Substitutions in a nanobody against a Holdemanella kinase family protein

The target is a nucleoside/nucleotide kinase family protein from Holdemanella, or possibly one domain of it: MKMMNKFIVNGNEVNAYYSSNDINDVLIPLLKRWIHIYETKKKRVIVYLAACPGSGKSTLALFLEELFKSLNASCTFQTIGMDGFHFYNDYLKKHDLLNEKGSRNTFDVEKLKSYILKTKEEDCFWPIYSRMVHNPIENQVYIQSDIVLIEGNYLLSKDAPWNELLPLCDDSVFLNVDPSILKERLIKRKSLSIGLDKAIHFYEQSDSKNIQYVLNSKQCPNIEIELSTR

The starting nanobody, numbered sequentially rather than by an antibody scheme: QVQLVETGGGSVQAGDSLTLSCAASERNAFSIEAGWYRQVPGKEREPVAALAWSGDITNYADSVEGRFTISRDNAKNTMYLRMSSLKPEDTAVYYCAAAKLRSSLFQSLYWGQGTQVTVSS

This is the structural model for those sequences.
Amino acid sequence: MKMMNKFIVNGNEVNAYYSSNDINDVLIPLLKRWIHIYETKKKRVIVYLAACPGSGKSTLALFLEELFKSLNASCTFQTIGMDGFHFYNDYLKKHDLLNEKGSRNTFDVEKLKSYILKTKEEDCFWPIYSRMVHNPIENQVYIQSDIVLIEGNYLLSKDAPWNELLPLCDDSVFLNVDPSILKERLIKRKSLSIGLDKAIHFYEQSDSKNIQYVLNSKQCPNIEIELSTR
Amino acid sequence: QVQLVETGGGSVQAGDSLTLSCAASERNAFSIEAGWYRQVPGKEREPVAALAWSGDITNYADSVEGRFTISRDNAKNTMYLRMSSLKPEDTAVYYCAAAKLRSSLFQSLYWGQGTQVTVSS
């Protein structure tokens, strides 16, 4: 059974499809695995979901929240992204990083690390990234669930300072997507705002470099998954 | 469901000022951020000004910076766009929009009906 969900991401409607095989053979087993880790640990479980840009990791995270409800588990599950940990634009301008926004160097990893450490022990608020003011907004999402999935491109990076994050999770997942599919999705998405020619140029100057970095720097996750694409 | 109602549009002369208001049907309609967009017939809706509620962070389109000011009144559950030094190219339908968190990773945008601003030379 395929499930289709409509989402608004960056002002654009996005549809998601997951096959019955993906749901039954991959996604439900992942959720049950994390439930078991929680039942054994008896403390909050932190899961990382990493992937290249354009892989649909945010959509998958939201689908996992919906799918979790169908399991009728006695524990709770929620997801959060790392985009709220971008440095503020004033900092990015000062360090000549504003044009690289989204790259590994534009995130406040020390802040992210401190929030993960706090989240392991207590309920707390996390920031989000605003698409309207193009900056982080503090204290927007309350983290209170037994199992917390954190999604982000660079969570498995071997390079400092990102390399300090992997030891903090209880489980780690990498979502593999063929780079040709990533290229198609990213160009299509960007072309909606700046046109096809500029979108191709942006991909070559930014997205492709970030994809290569993620693939070349990732440490070995506990689980690698590949889902059927539409 | 959140309802947003714009008022204050009209016809003015170049150089005049005008203030748009956006009233929300729910107290938490402006819980994250809100903004103003505008649309000229035959073109895409474009951002004009935005305000994040936490920390009063603003963002303005280059074409309006220094002339337009976005603000809020939490007691009245209302957002404003003060437009000064209006130019004919500011002529458009102005829409207010608000973001509401649906989940940790998903925000819904809510739109008003729009209000016409016409600036004559």

The structures here are computed rather than measured, so read every effect on binding as a prediction.

Is p.Ala50Met harmful or helpful, given that the binder's Ala50, in CDR2, rests against target Met132? Very harmful, by prediction. The variant has no reliably modelled binding position, perhaps because methionine needs more room than this target loop leaves. The starting design remains the incumbent, the best design so far.

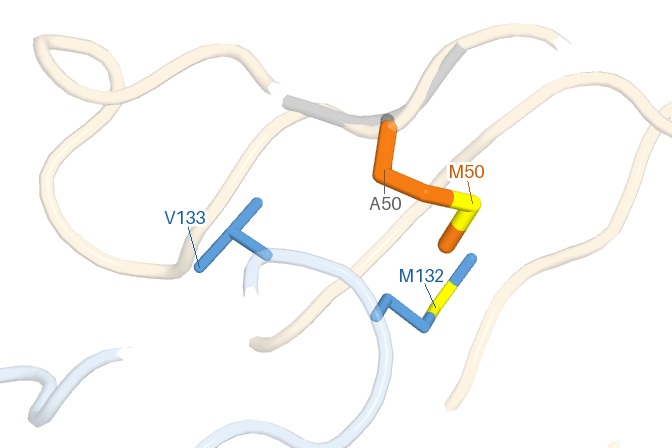
The p.Ala50Met variant overlaid on the earlier pose, with the old side chain in gray, the new one in orange, and target Met132 and Val133 in blue. These views use one predicted model apiece and draw its polar contacts as dashes; the text goes by what most predictions agree on, which may be fewer bonds.

Imagine a variant with p.Glu33Leu in CDR1 and p.Leu101Ala in CDR3. Glu33 hydrogen-bonds to target Ser130 and touches Met132 and Ile137, while Leu101 meets target Gln140. How would affinity compare? It is predicted to be far lower, so the incumbent stays. No dependable complex emerges, and either the loss of a polar group or the shortened leucine could be responsible.

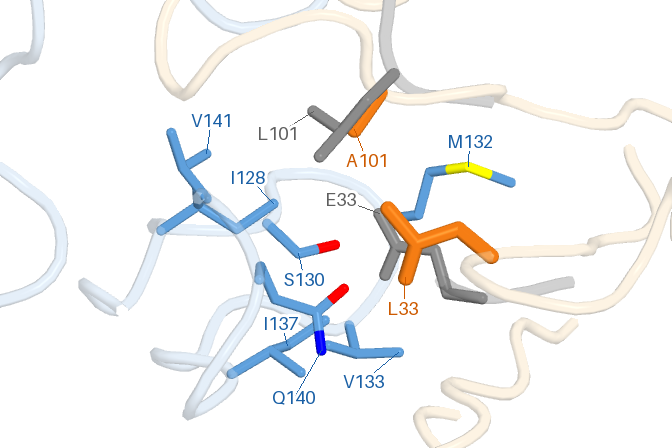
The p.Glu33Leu and p.Leu101Ala substitutions with target Ser130, Met132, Ile137 and Gln140.

In CDR3, Ser104 hydrogen-bonds to target Thr79 and touches Ile80, while Phe106 lies against target Phe7, Ile8 and Leu62. Before p.Ser104Gly and p.Phe106Ala go on an order sheet, do they hurt binding? No, they are predicted to help, and both enter the incumbent. Gly104 only grazes the target, and Ala106 keeps just the Leu62 contact. Smaller residues may let the loop settle more comfortably, but the contacts don't explain the gain, and neither substitution can claim it alone.

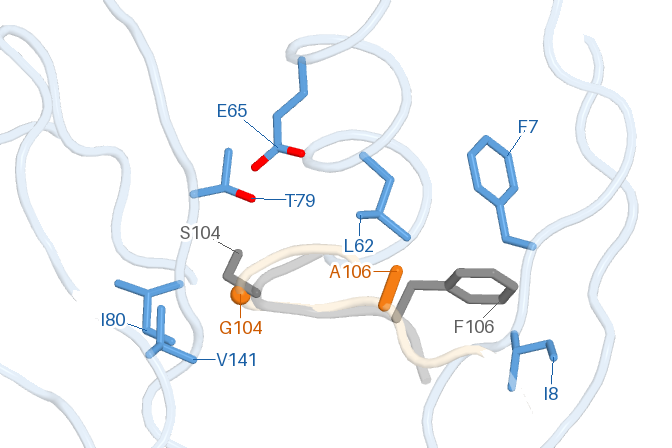
The p.Ser104Gly and p.Phe106Ala substitutions with target Phe7, Ile8, Leu62, Thr79 and Ile80.

Tighter or looser after p.Ala106Gly and p.Leu109Glu, which replace a CDR3 alanine resting on target Leu62 and a leucine brushing target Met132? Much looser, in the prediction, and both are dropped. The binder's placement becomes uncertain. Glycine removes the remaining side chain at 106 and glutamate brings charge near a methionine, so either could be costly.

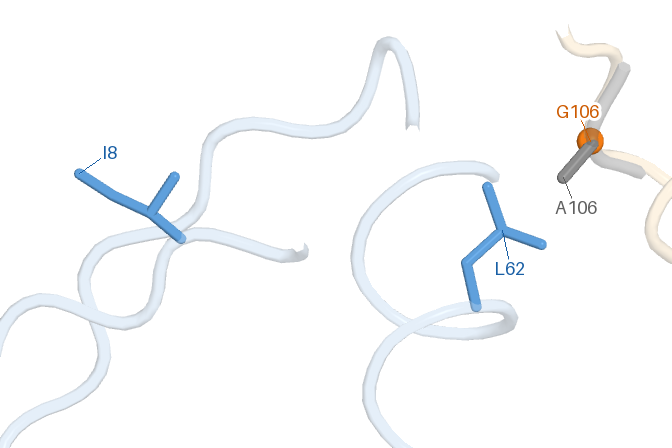
The p.Ala106Gly substitution with target Ile8 and Leu62.

The binder's Leu105, in CDR3, touches Leu62 on a target helix and Ile80 and Glu151 on target strands. Is p.Leu105Asn harmful or helpful? Very harmful to predicted binding, so leucine stays. Of those partners, Asn105 retains only Ile80, although the binder's Glu33 gains packing against target Ser130. Asparagine is close to leucine in size but polar, which suggests that this site rewards a hydrophobic side chain.

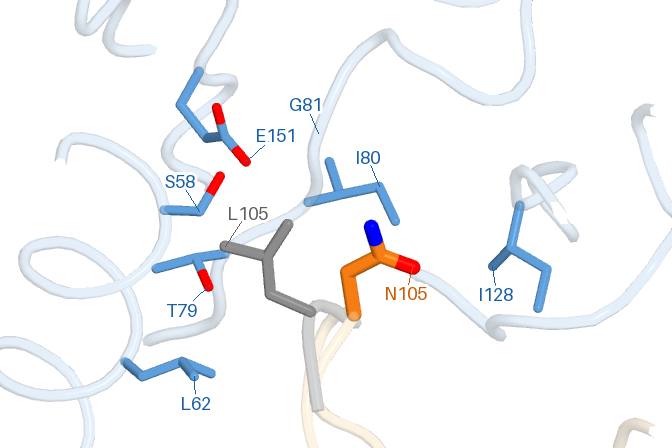
The p.Leu105Asn substitution with target Leu62, Ile80 and Glu151.

Suppose the only difference from the incumbent is p.Leu51Phe, at a CDR2 residue that skims target Val133. How would affinity compare? It is expected to be lower, and the variant is set aside. Phe51 still only skims Val133. Elsewhere, the binder's Glu33 settles against target Ser130 and its Ile32 loses packing with target Ile128, so the ring may act indirectly by shifting CDR1.

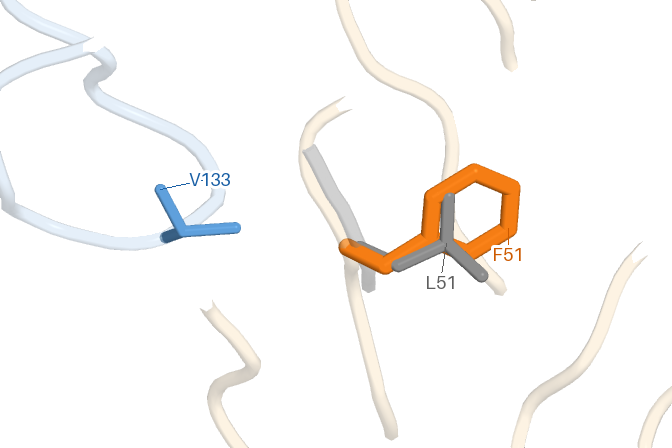
The p.Leu51Phe substitution beside target Val133.

Would ordering p.Leu51Trp with p.Leu105Lys cost any binding, when Leu51 hardly reaches target Val133 and Leu105 sits among target Leu62, Ile80 and Glu151? Yes, predicted binding suffers badly, and the incumbent holds. There is no trustworthy arrangement to inspect. Lysine could in principle pair with Glu151, but its charge probably suits the hydrophobic neighbors poorly, and the bulky tryptophan may add its own penalty.

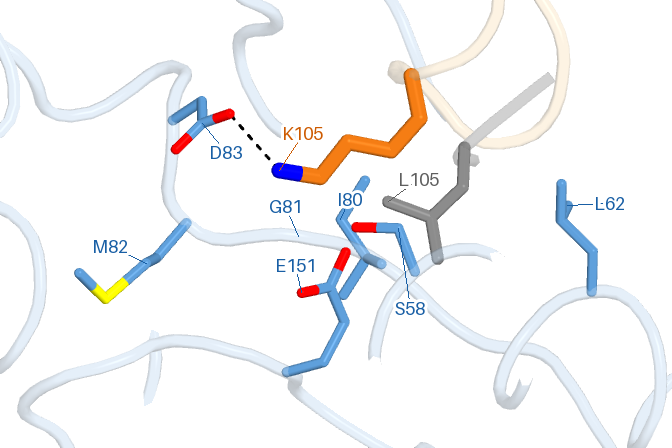
The p.Leu105Lys substitution with target Leu62, Ile80, Asp83 and Glu151.

Ala34 in CDR1 lightly touches target Met132, and Arg102 in CDR3 has no consistent target partner. Tighter or looser after p.Ala34Gln and p.Arg102Phe? Much looser, as modelled, so neither is kept. The new residues engage the target no more than the old ones, while the binder's Leu101 loses its packing against target Val141. That hints at altered loop shape, though the contacts leave the cause open.

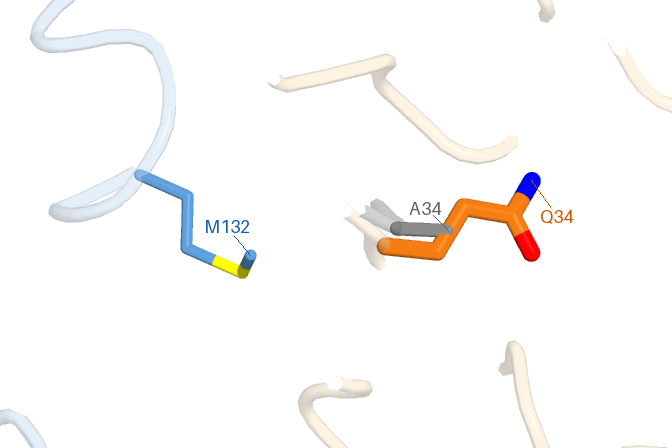
The p.Ala34Gln substitution beside target Met132.

Is p.Ala50Leu harmful or helpful where the CDR2 alanine meets target Met132? Strongly harmful, the prediction says, and alanine stays. The binder cannot be placed with confidence. Leucine and methionine are both chemically reasonable partners for Met132, yet each fares poorly as a lone substitution, so size is the likely problem.

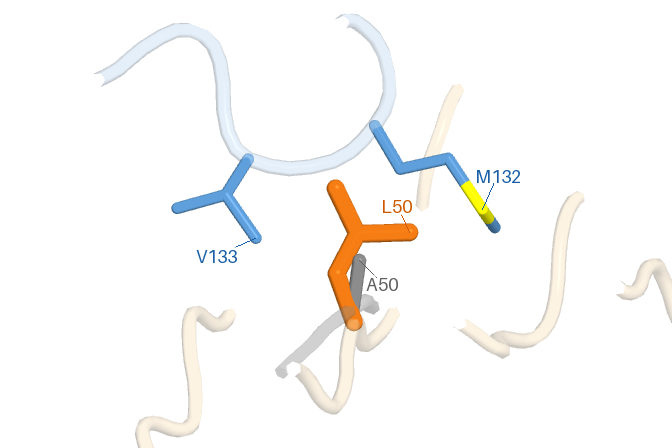
The p.Ala50Leu substitution with target Met132 and Val133.

Picture the incumbent with p.Asn59Phe and p.Leu109Trp. Asn59, in CDR2, hydrogen-bonds to the backbone of target Met132 and touches Val133, while the binder's Leu109 just reaches Met132. How would affinity compare? The computed affinity is far lower, and the pair is discarded. No clear binding geometry results. Phenylalanine cannot supply that hydrogen bond, and either aromatic residue might crowd the target loop.

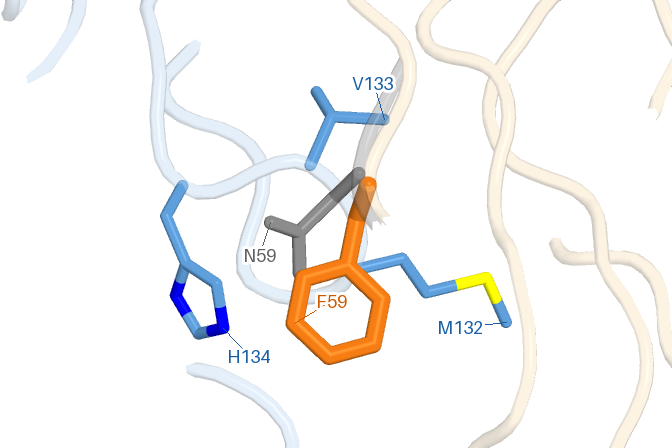
The p.Asn59Phe substitution overlaid on the earlier pose, with target Met132, Val133 and His134.

Before p.Glu33Ala is ordered, does it hurt to remove a CDR1 side chain that hydrogen-bonds to target Ser130 and leans on Met132 and Ile137? No, predicted binding improves, and this variant becomes the incumbent. Ala33 keeps the Met132 contact. The binder's Gln107 gains a hydrogen bond to the backbone of target Tyr129 and its Leu109 closes onto Met132, though its Ile32 loses packing with target Ile128. Holding a charged glutamate between hydrophobic residues may cost more than its hydrogen bond repays.

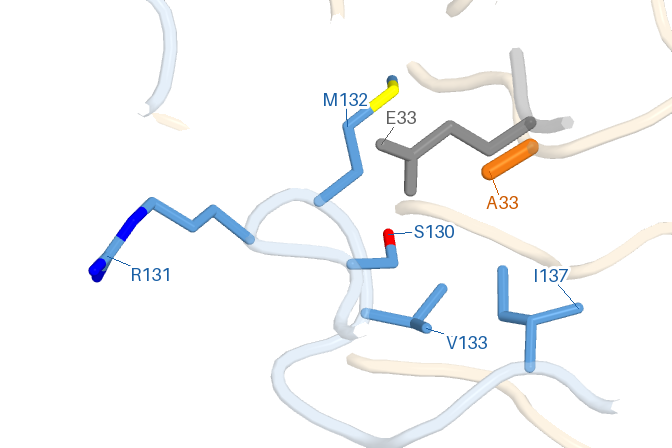
The p.Glu33Ala substitution with target Ser130, Met132 and Ile137.

In CDR3, Ala99 grazes target Met132, while Leu105 now nestles against target Leu62, Thr79, Ile80 and Glu151. Tighter or looser after p.Ala99Phe and p.Leu105Gly? Far looser, by prediction, leaving the incumbent in place. Phe99 presses on target Ile128 and Met132, and the binder's Ala50 picks up target Val133, but Gly105 merely brushes target Val141. The added contacts may fail to offset the missing leucine, or the ring may itself fit poorly.

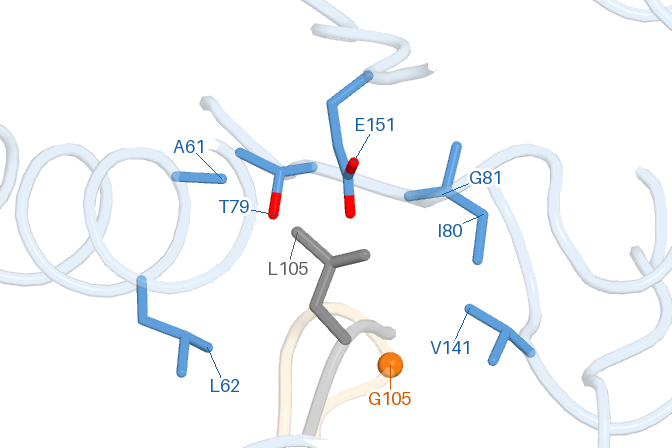
The p.Leu105Gly substitution with target Leu62, Thr79, Ile80, Val141 and Glu151.

Is p.Leu105Gly harmful or helpful alongside p.Gln107Arg, which replaces the CDR3 glutamine bonded to the backbone of target Tyr129? Very harmful in the model, and neither is carried forward. The complex is too uncertain to read contacts from. Vacating the site by target Leu62 and Ile80 is a plausible cause, but arginine's effect cannot be separated.

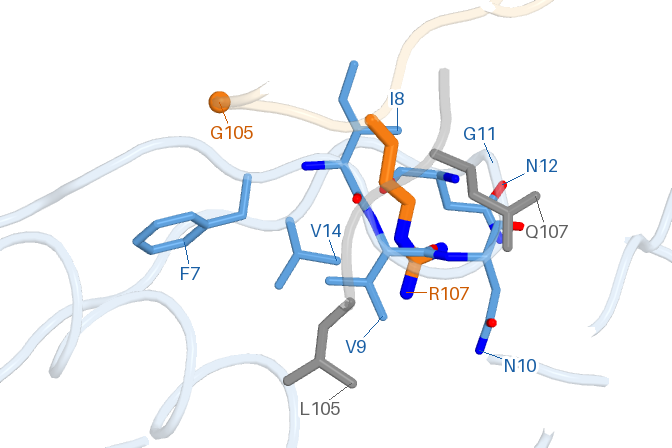
The p.Leu105Gly and p.Gln107Arg variant overlaid on the earlier pose, with target Phe7, Ile8, Asn10 and Gly11.

Consider p.Ala50Lys with p.Leu105Thr, changing both the alanine against target Met132 and the leucine against target Leu62, Thr79, Ile80 and Glu151. How would affinity compare? It is predicted to fall far below that of the incumbent, which stays. No convincing bound structure appears. Lysine is probably too long for position 50, and threonine may be too short and polar for 105.

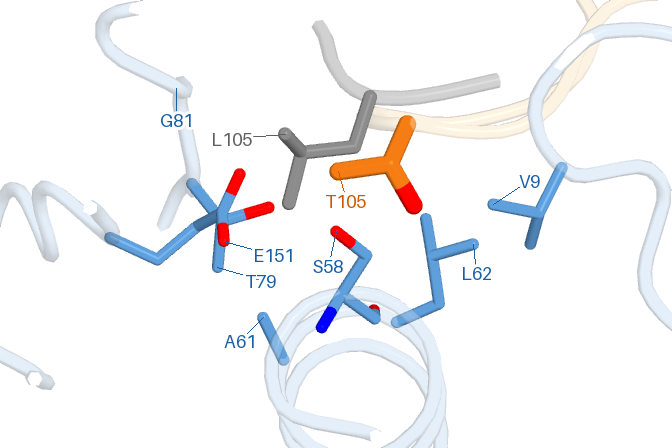
The p.Leu105Thr substitution overlaid on the earlier pose, with target Leu62, Thr79 and Glu151.

Neither Ser54 in CDR2 nor Lys100 in CDR3 makes lasting contact with the target. Would adding p.Ser54Asn and p.Lys100Gln to an order hurt binding? No, the pair is expected to help, and both join the incumbent. The new residues also lack steady partners. However, the binder's Gln107 gains a backbone-to-backbone hydrogen bond with target Gly11, while its Leu109 loses packing with target Met132. An indirect effect of loop shape or reduced positive charge is possible, with no way to credit either substitution alone.

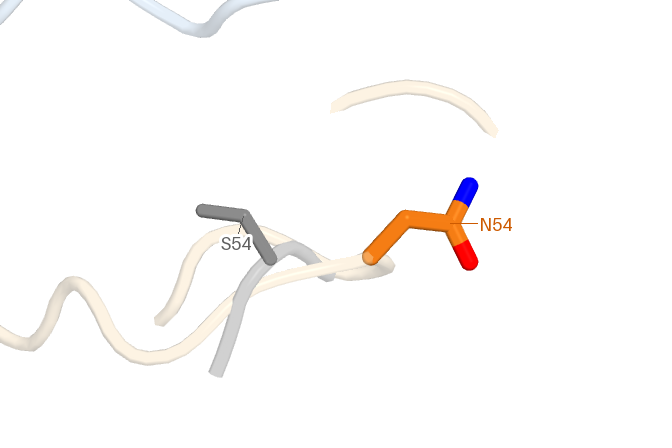
The p.Ser54Asn substitution, with no target residue near enough to draw.

In CDR1, Ile32 lightly touches target Ile128, Ser130, Ile137 and Gln140, and Ala33 rests on target Met132. Tighter or looser after p.Ile32Asp and p.Ala33Tyr? Much looser, as computed, so the incumbent is unchanged. The binding position is unresolved. Aspartate puts charge near hydrophobic side chains, and tyrosine may overfill a spot that suits alanine.

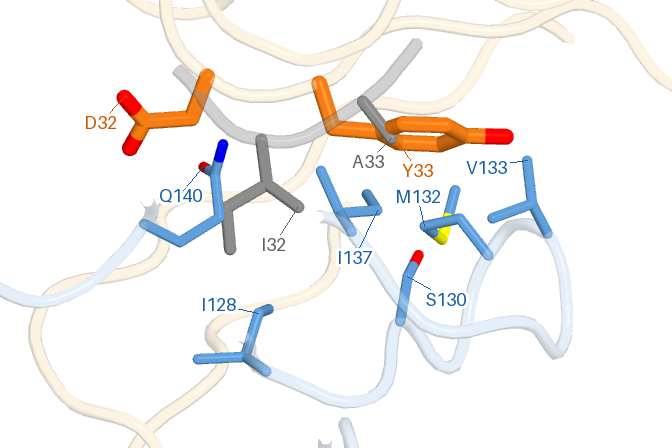
The p.Ile32Asp and p.Ala33Tyr substitutions with target Ile128, Ser130, Met132 and Ile137.

In CDR3, Ala97 skims target Met132, while Gln107 hydrogen-bonds to the backbones of target Gly11 and Tyr129. Are p.Ala97His and p.Gln107Met harmful or helpful? Very harmful to modelled binding, and both are dropped. His97 sits against Met132, but Met107 loses the hydrogen bonds and only grazes target Ile8. Methionine lacks glutamine's amide, and the loss of even the backbone bond suggests a loop shift, which either substitution could cause.

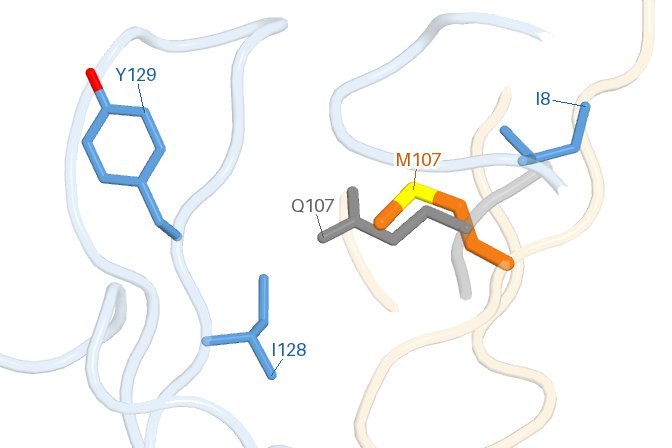
The p.Gln107Met substitution with target Ile8, Ile128 and Tyr129.

The best design overall carries p.Glu33Ala, p.Ser54Asn, p.Lys100Gln, p.Ser104Gly and p.Phe106Ala. Its interface is confidently modelled, and it is predicted to bind far better than the starting nanobody.

Its sequence is: QVQLVETGGGSVQAGDSLTLSCAASERNAFSIAAGWYRQVPGKEREPVAALAWNGDITNYADSVEGRFTISRDNAKNTMYLRMSSLKPEDTAVYYCAAAQLRSGLAQSLYWGQGTQVTVSS

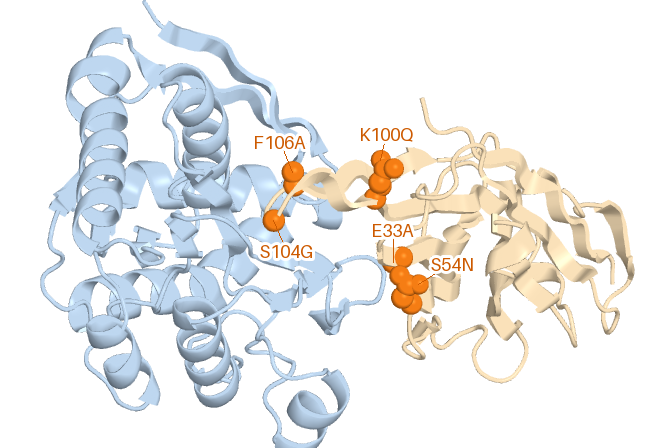
The whole final complex, with the target in pale blue, the binder in pale orange, and side chains that differ from the start as orange spheres.

Around the target's Met132 and Val133 loop, the predictions favor small, nonpolar side chains at binder positions 33 and 50. Alanine outperforms glutamate at 33, and both methionine and leucine at 50. The binder's Ile57 and Asn59 against target Val133, and its Ala52 against target Ile137, complete this patch.

In CDR3, the predictions favor a hydrophobic Leu105 against target Leu62, Ile80 and Glu151. Less certainly, since they change only in pairs, they favor Leu101 against target Gln140 and Val141, the compact Gly104 and Ala106, Gln107 bonded to the target backbone, and Leu109 beside target Gly11. They argue against bulk at 50, an aromatic ring at 51, and a polar or missing side chain at 105. For this target, keeping the leucine anchor and leaving room for Met132 appear to matter more than adding contacts.